The target was a LytTR family transcriptional regulator from Capnocytophaga.

Target sequence: MGACKEQWAAFVWAYAQNYHAQQQGFERLSIRTAEGIELIPLASILYLQSDKGYTTFCLESRETILISKVLKVYEALLPASQFIRCHQSYLVNARYVRKYYKEGILELTTGEHIPVAERRRELVQQWLMKSE

Starting nanobody, numbered sequentially along the chain: QVQLQESGGGLVQPGGSLRLSCAASGDIRRIDDVGWYRQAPGHQRELVAVKSPQGDTYYTESVKGRFTISRDNARKMVYLQMNSLKPEDTAVYYCNADIPEADDPSGETFDYWGQGTQVTVSS

All structures and effects on binding described here were computed, and none has been checked by experiment.

Round 1 combined N96R, G107L and Y112V in the binder's CDR3, and was far inferior to the starting design by the score. N96 had hydrogen-bonded to target K72 and Y112 to target R119, while G107 had only grazed target Q88. The variant could not be placed reliably on the target. An arginine facing a lysine and the loss of the tyrosine hydroxyl were plausible liabilities, though neither was isolated. The starting nanobody remained the working design.

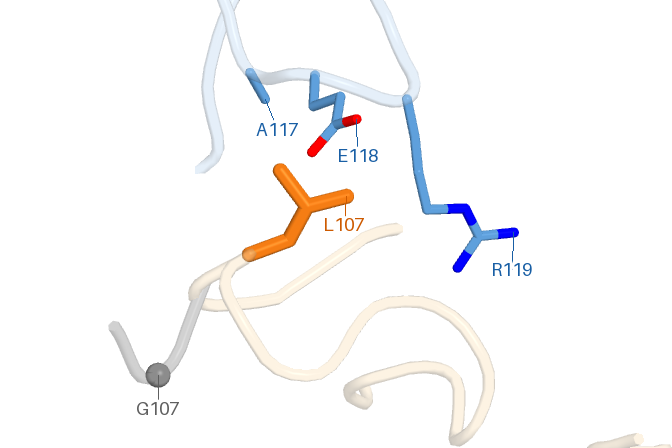
G107L near target A117, E118 and R119, with the old side chain gray, the new one orange and target residues blue. Only one of the repeated predictions is pictured each time, with dashes for its possible hydrogen bonds; only those that persist from model to model count as bonds in the text.

Round 2 made G55S in CDR2, which was superior by the score. The glycine had made no consistent contact, whereas the serine lightly touched target G53, S68 and V70. A small side chain may have filled a little space or steadied the loop. G55S was carried forward.

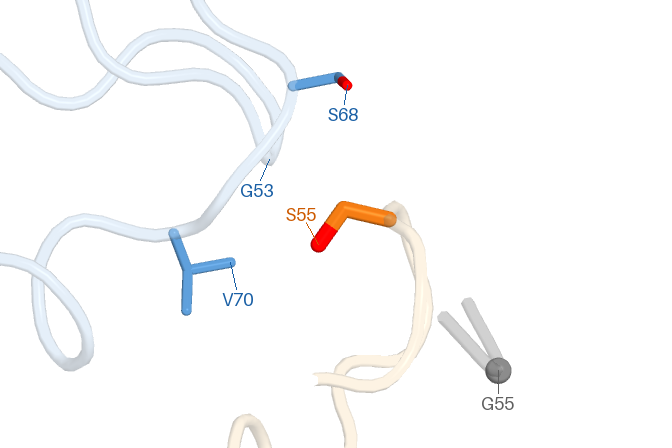
G55S beside target G53, S68 and V70.

In round 3, the CDR3 change E108Y proved far inferior by the score. The glutamate had rested against target Q88 and A117, and with tyrosine no dependable binding mode emerged. A rigid ring ending in a hydroxyl may have fitted poorly in this version of the interface, but there were no new contacts to confirm that. E108 stayed.

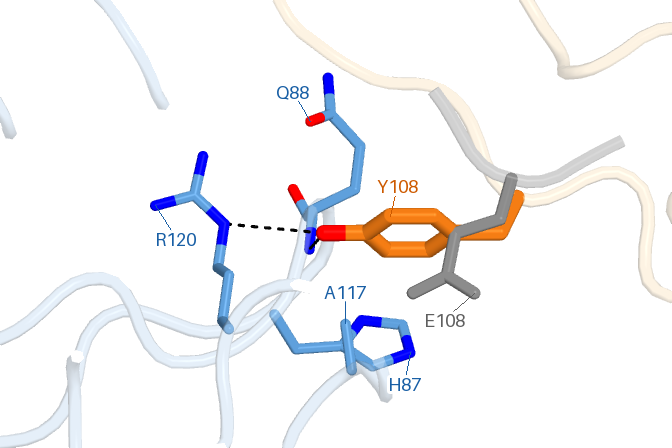
E108Y with target H87, Q88, A117 and R120.

Round 4 brought together S52A and Q54E in CDR2 and F110P in CDR3, giving a design superior by the score. Binder A52 grazed target V70, as the serine had. Binder Q54 had packed against target K52, while E54 only brushed target G53 and Y54. The proline gave up the phenylalanine's packing on target R119, and binder E108 gained a hydrogen bond to the backbone of target E118. Proline may have favorably stiffened CDR3, but the contacts did not clearly explain the gain. All three changes were kept.

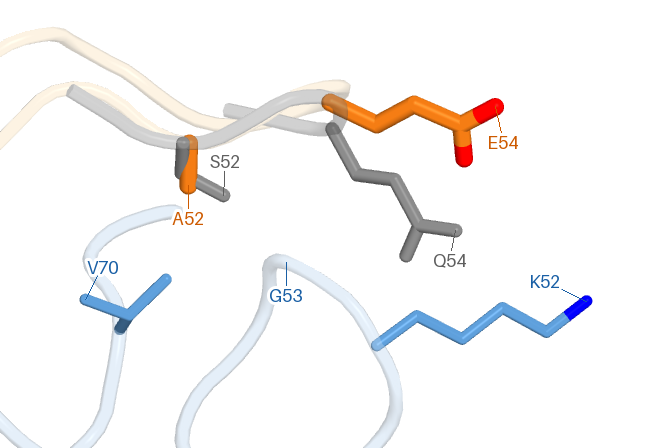
Q54E and S52A near target K52, G53 and V70.

Round 5 tried V50I in CDR2 and came out about level with the working design. The extra methyl group turned light contact with target V70 and K72 into real packing. Meanwhile, binder E108 traded its contacts with target A117 and E118 for packing and a hydrogen bond at Q88, plus a salt bridge to R120. Gains and losses may have offset each other, and the change was set aside.

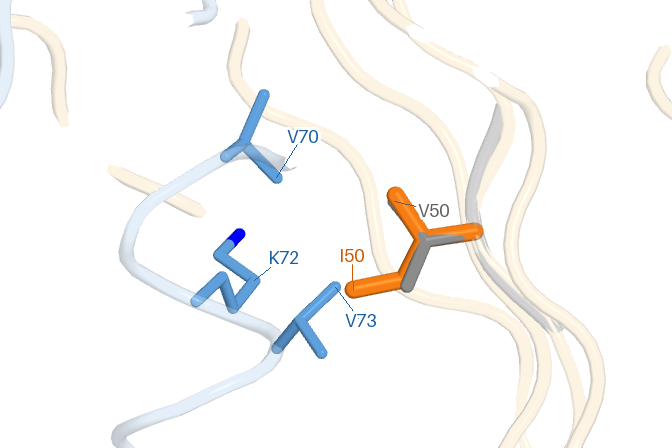
V50I next to target V70, K72 and V73.

Round 6 paired the reversion S55G with E101D in CDR3, and the score was essentially unchanged. Packing by binder residue 55 on target G53 faded to a touch, and the shorter aspartate lost the salt bridge from E101 to target R119. Why those losses cost so little was unclear. Neither change was adopted.

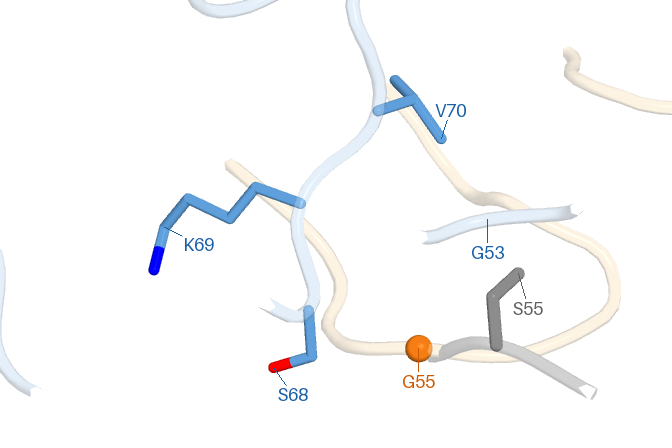
S55G with target G53, S68, K69 and V70.

Round 7 introduced D33I in CDR1, and the result was superior by the score. The aspartate had only skimmed target V70 and K72, whereas isoleucine packed against V70. A branched hydrocarbon probably suited that valine better than a carboxylate, which is costly to shield from water. Elsewhere, binder S55 gained packing on target K69, and binder E108 settled against target Q88 while losing its bond to E118. D33I joined the working design.

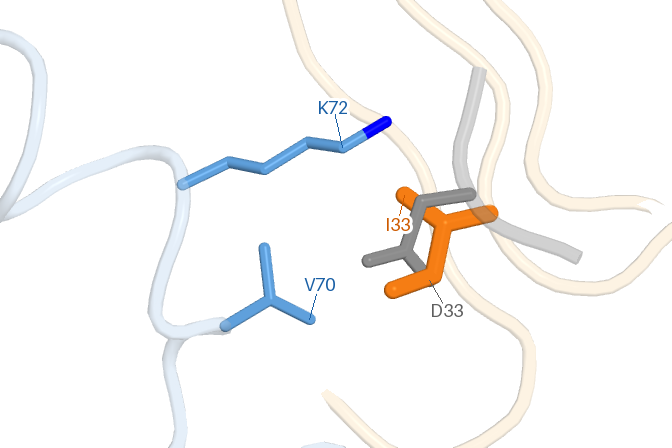
D33I facing target V70 and K72.

Round 8 combined V50I with E108F and was far superior by the score. Where V50 had grazed target V70, I50 packed against K72 and V73. The phenylalanine kept the glutamate's contacts with target Q88 and A117 and extended them to R85, H87 and R120. Binder A52 gained packing on target V70, binder D98 did so on target K72, and framework E61 formed a salt bridge with target R32, although binder S55 left target K69.

Since V50I alone had been neutral, the ring was the likelier contributor, perhaps because its flat face could lie against arginine and histidine side chains. That earlier test preceded D33I, however, and E108F was never tried alone. The contrast with E108Y could have reflected either the hydroxyl or the different surrounding sequence. Both changes were retained.

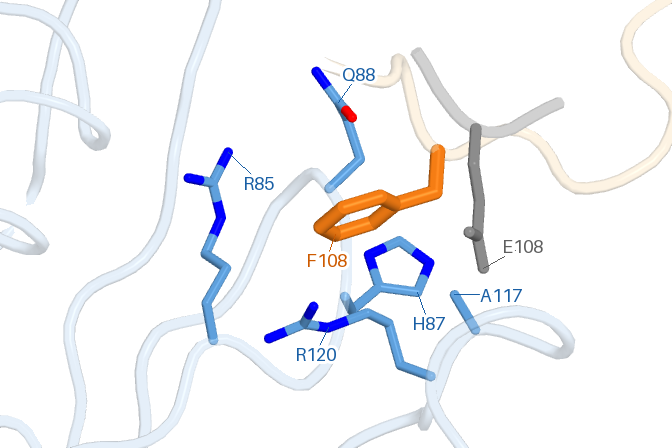
E108F among target R85, H87, Q88, A117 and R120.

In round 9, I33F together with the CDR2 change D56Y was far inferior by the score. I33 had packed against target V70 and K72. D56 had held target S68 through packing, a backbone-to-backbone hydrogen bond and a further hydrogen bond. No trustworthy complex was predicted for the variant. Either aromatic ring might have crowded this region, and both were dropped.

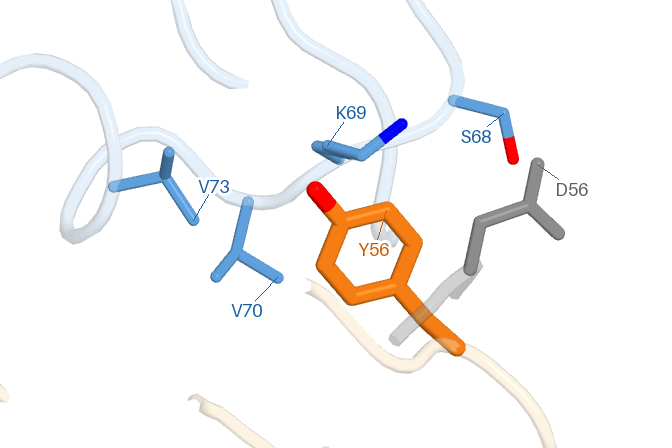
D56Y near target S68, K69, V70 and V73.

Round 10 made D56N and, in CDR3, S106G, a pair that was far inferior by the score. Before the changes, D56 had engaged target S68 and S106 had hydrogen-bonded to target R119. Afterward, the binder's position was uncertain. Asparagine kept roughly the shape of aspartate without its charge, while glycine removed a hydroxyl and added flexibility. Either could have been responsible, and neither was kept.

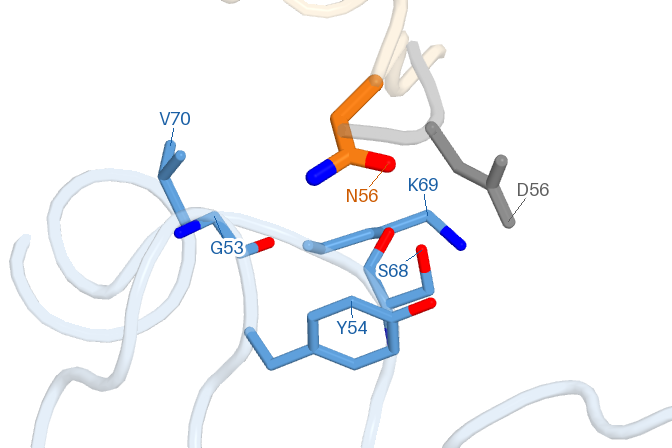
D56N with target G53, Y54, S68, K69 and V70.

Round 11 tested T109E in CDR3, which roughly tied with the working design. Both residues hydrogen-bonded to target Q88 through their own backbone, which probably explained why the side chain mattered little. T109 remained.

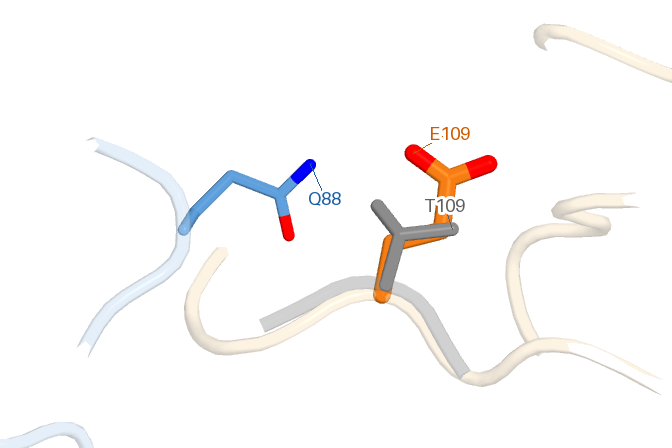
T109E beside target Q88.

Round 12 bundled I50R, S55L and F108A, and by the score it was far inferior. I50 had packed against target K72 and V73, S55 against target G53, and F108 across the target patch around H87. The variant had no reliable placement. It put a positive charge near a lysine, enlarged a small loop residue and stripped away a broadly contacting ring, so the blame could not be assigned. The working design stood.

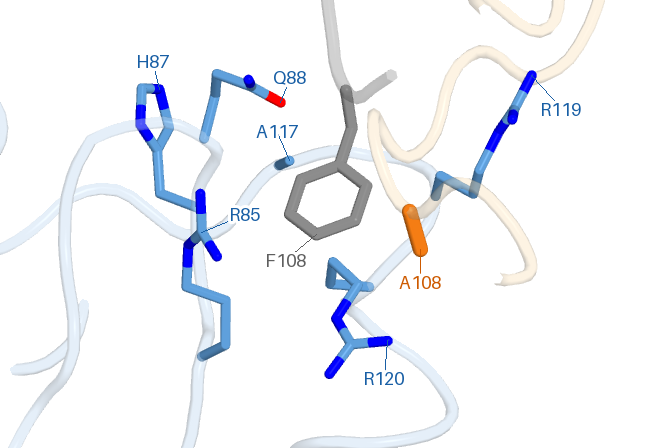
F108A with target R85, H87, Q88, A117, R119 and R120.

Round 13 made the single change D56K, which was far inferior by the score. Lysine still lay against target S68, but both hydrogen bonds disappeared and the binder shifted. Binder A52, S55 and Y58 lost their packing on target V70, G53 and L77, respectively. This suggested that the aspartate anchored CDR2, a job for which a long, positive side chain near target K69 was poorly suited. D56 was retained.

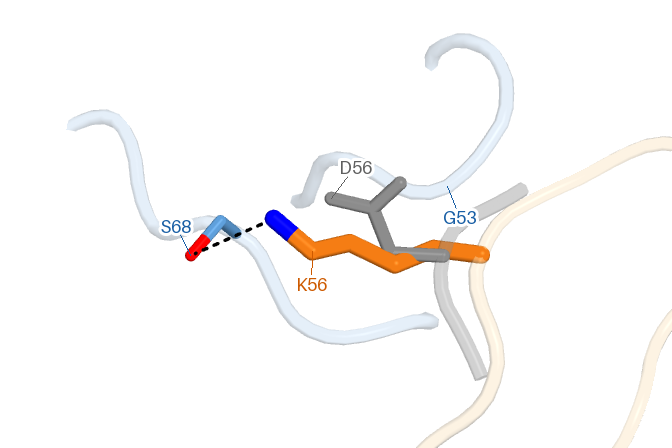
D56K near target G53 and S68.

With F108L in round 14, the score stayed about the same. Leucine preserved packing on target R85, Q88 and R120 but lost H87 and A117, while binder T109 added a hydrogen bond to target Q88. Aromaticity thus seemed dispensable when a sizable hydrophobic group remained. The working design kept phenylalanine.

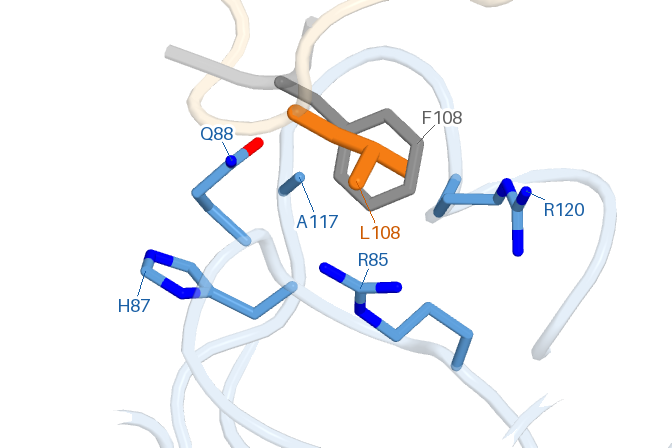
F108L among target R85, H87, Q88, A117 and R120.

Round 15 tried F108W and finished on a par with the working design. Tryptophan covered target R85, H87, Q88 and R120 as phenylalanine had, and exchanged A117 for R119. The patch apparently had room for a larger ring without rewarding it, and F108 stayed.

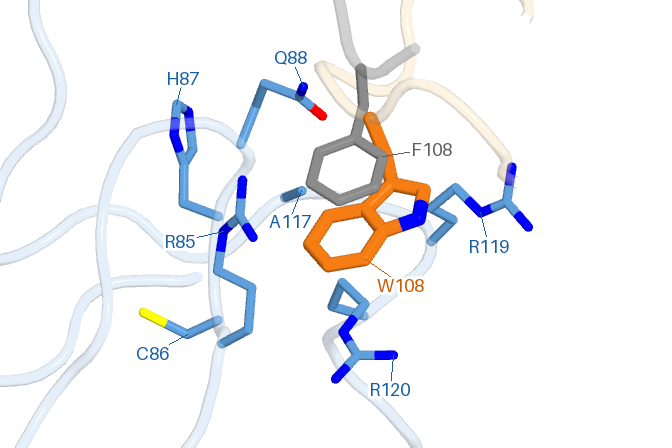
F108W with target R85, H87, Q88, A117, R119 and R120.

In round 16, S55K was inferior by the score. Lysine kept the serine's packing on target G53 and added Y54 and V70, and binder P110 gained contact with target R119. However, the neighboring binder residue D56 lost its packing and backbone hydrogen bond with target S68. The added contacts seemingly came at the expense of a more valuable one, and the change was discarded.

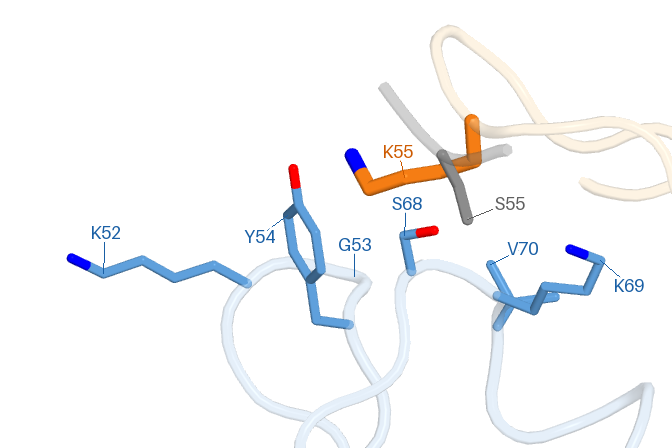
S55K near target K52, G53, Y54, S68, K69 and V70.

Round 17 combined S55N, D56Q and the CDR3 change D104G, yielding a variant far inferior by the score. S55 had rested on target G53, D56 had bonded to target S68, and D104 had formed a salt bridge with target R119. The modeled complex was too uncertain to show new contacts. Removing two acids facing a basic surface was a plausible cause, though the changes were not separated. None was kept.

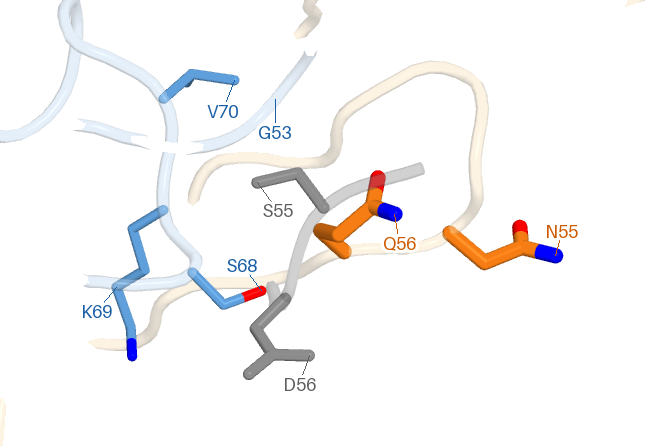
D56Q and S55N beside target G53, S68, K69 and V70.

The best design overall was the one from round 8, carrying D33I, V50I, S52A, Q54E, G55S, E108F and F110P. It was far superior to the start by the score, and its interface was predicted with confidence.

Final sequence: QVQLQESGGGLVQPGGSLRLSCAASGDIRRIDIVGWYRQAPGHQRELVAIKAPESDTYYTESVKGRFTISRDNARKMVYLQMNSLKPEDTAVYYCNADIPEADDPSGFTPDYWGQGTQVTVSS

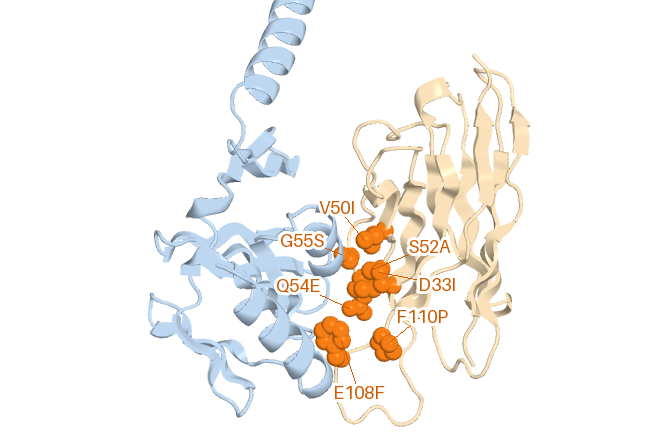
The final complex, with the target pale blue, the binder pale orange and side chains that differ from the start shown as orange spheres.

Against this target, the predictions favored hydrophobic packing in two places. Binder I33, L47, I50, A52 and Y58 covered the target stretch from K69 to L77. Binder position 108 met the target patch around R85, Q88 and R120, where phenylalanine, leucine and tryptophan served about equally. They also favored aspartate at binder position 56, bonded to target S68, with a small neighbor such as serine at 55.

Acidic and polar binder residues met the target's positive charges: N96, D98 and D111 at target K72, then E101, D104 and S106 at target R119, and E61 at target R32, although none of these was tested alone. The clearest things to avoid in the binder were lysine at 55 or 56 and, at least in the early sequence, tyrosine at 108. More broadly, every variant that replaced D56, alone or with other changes, was predicted to fare far worse.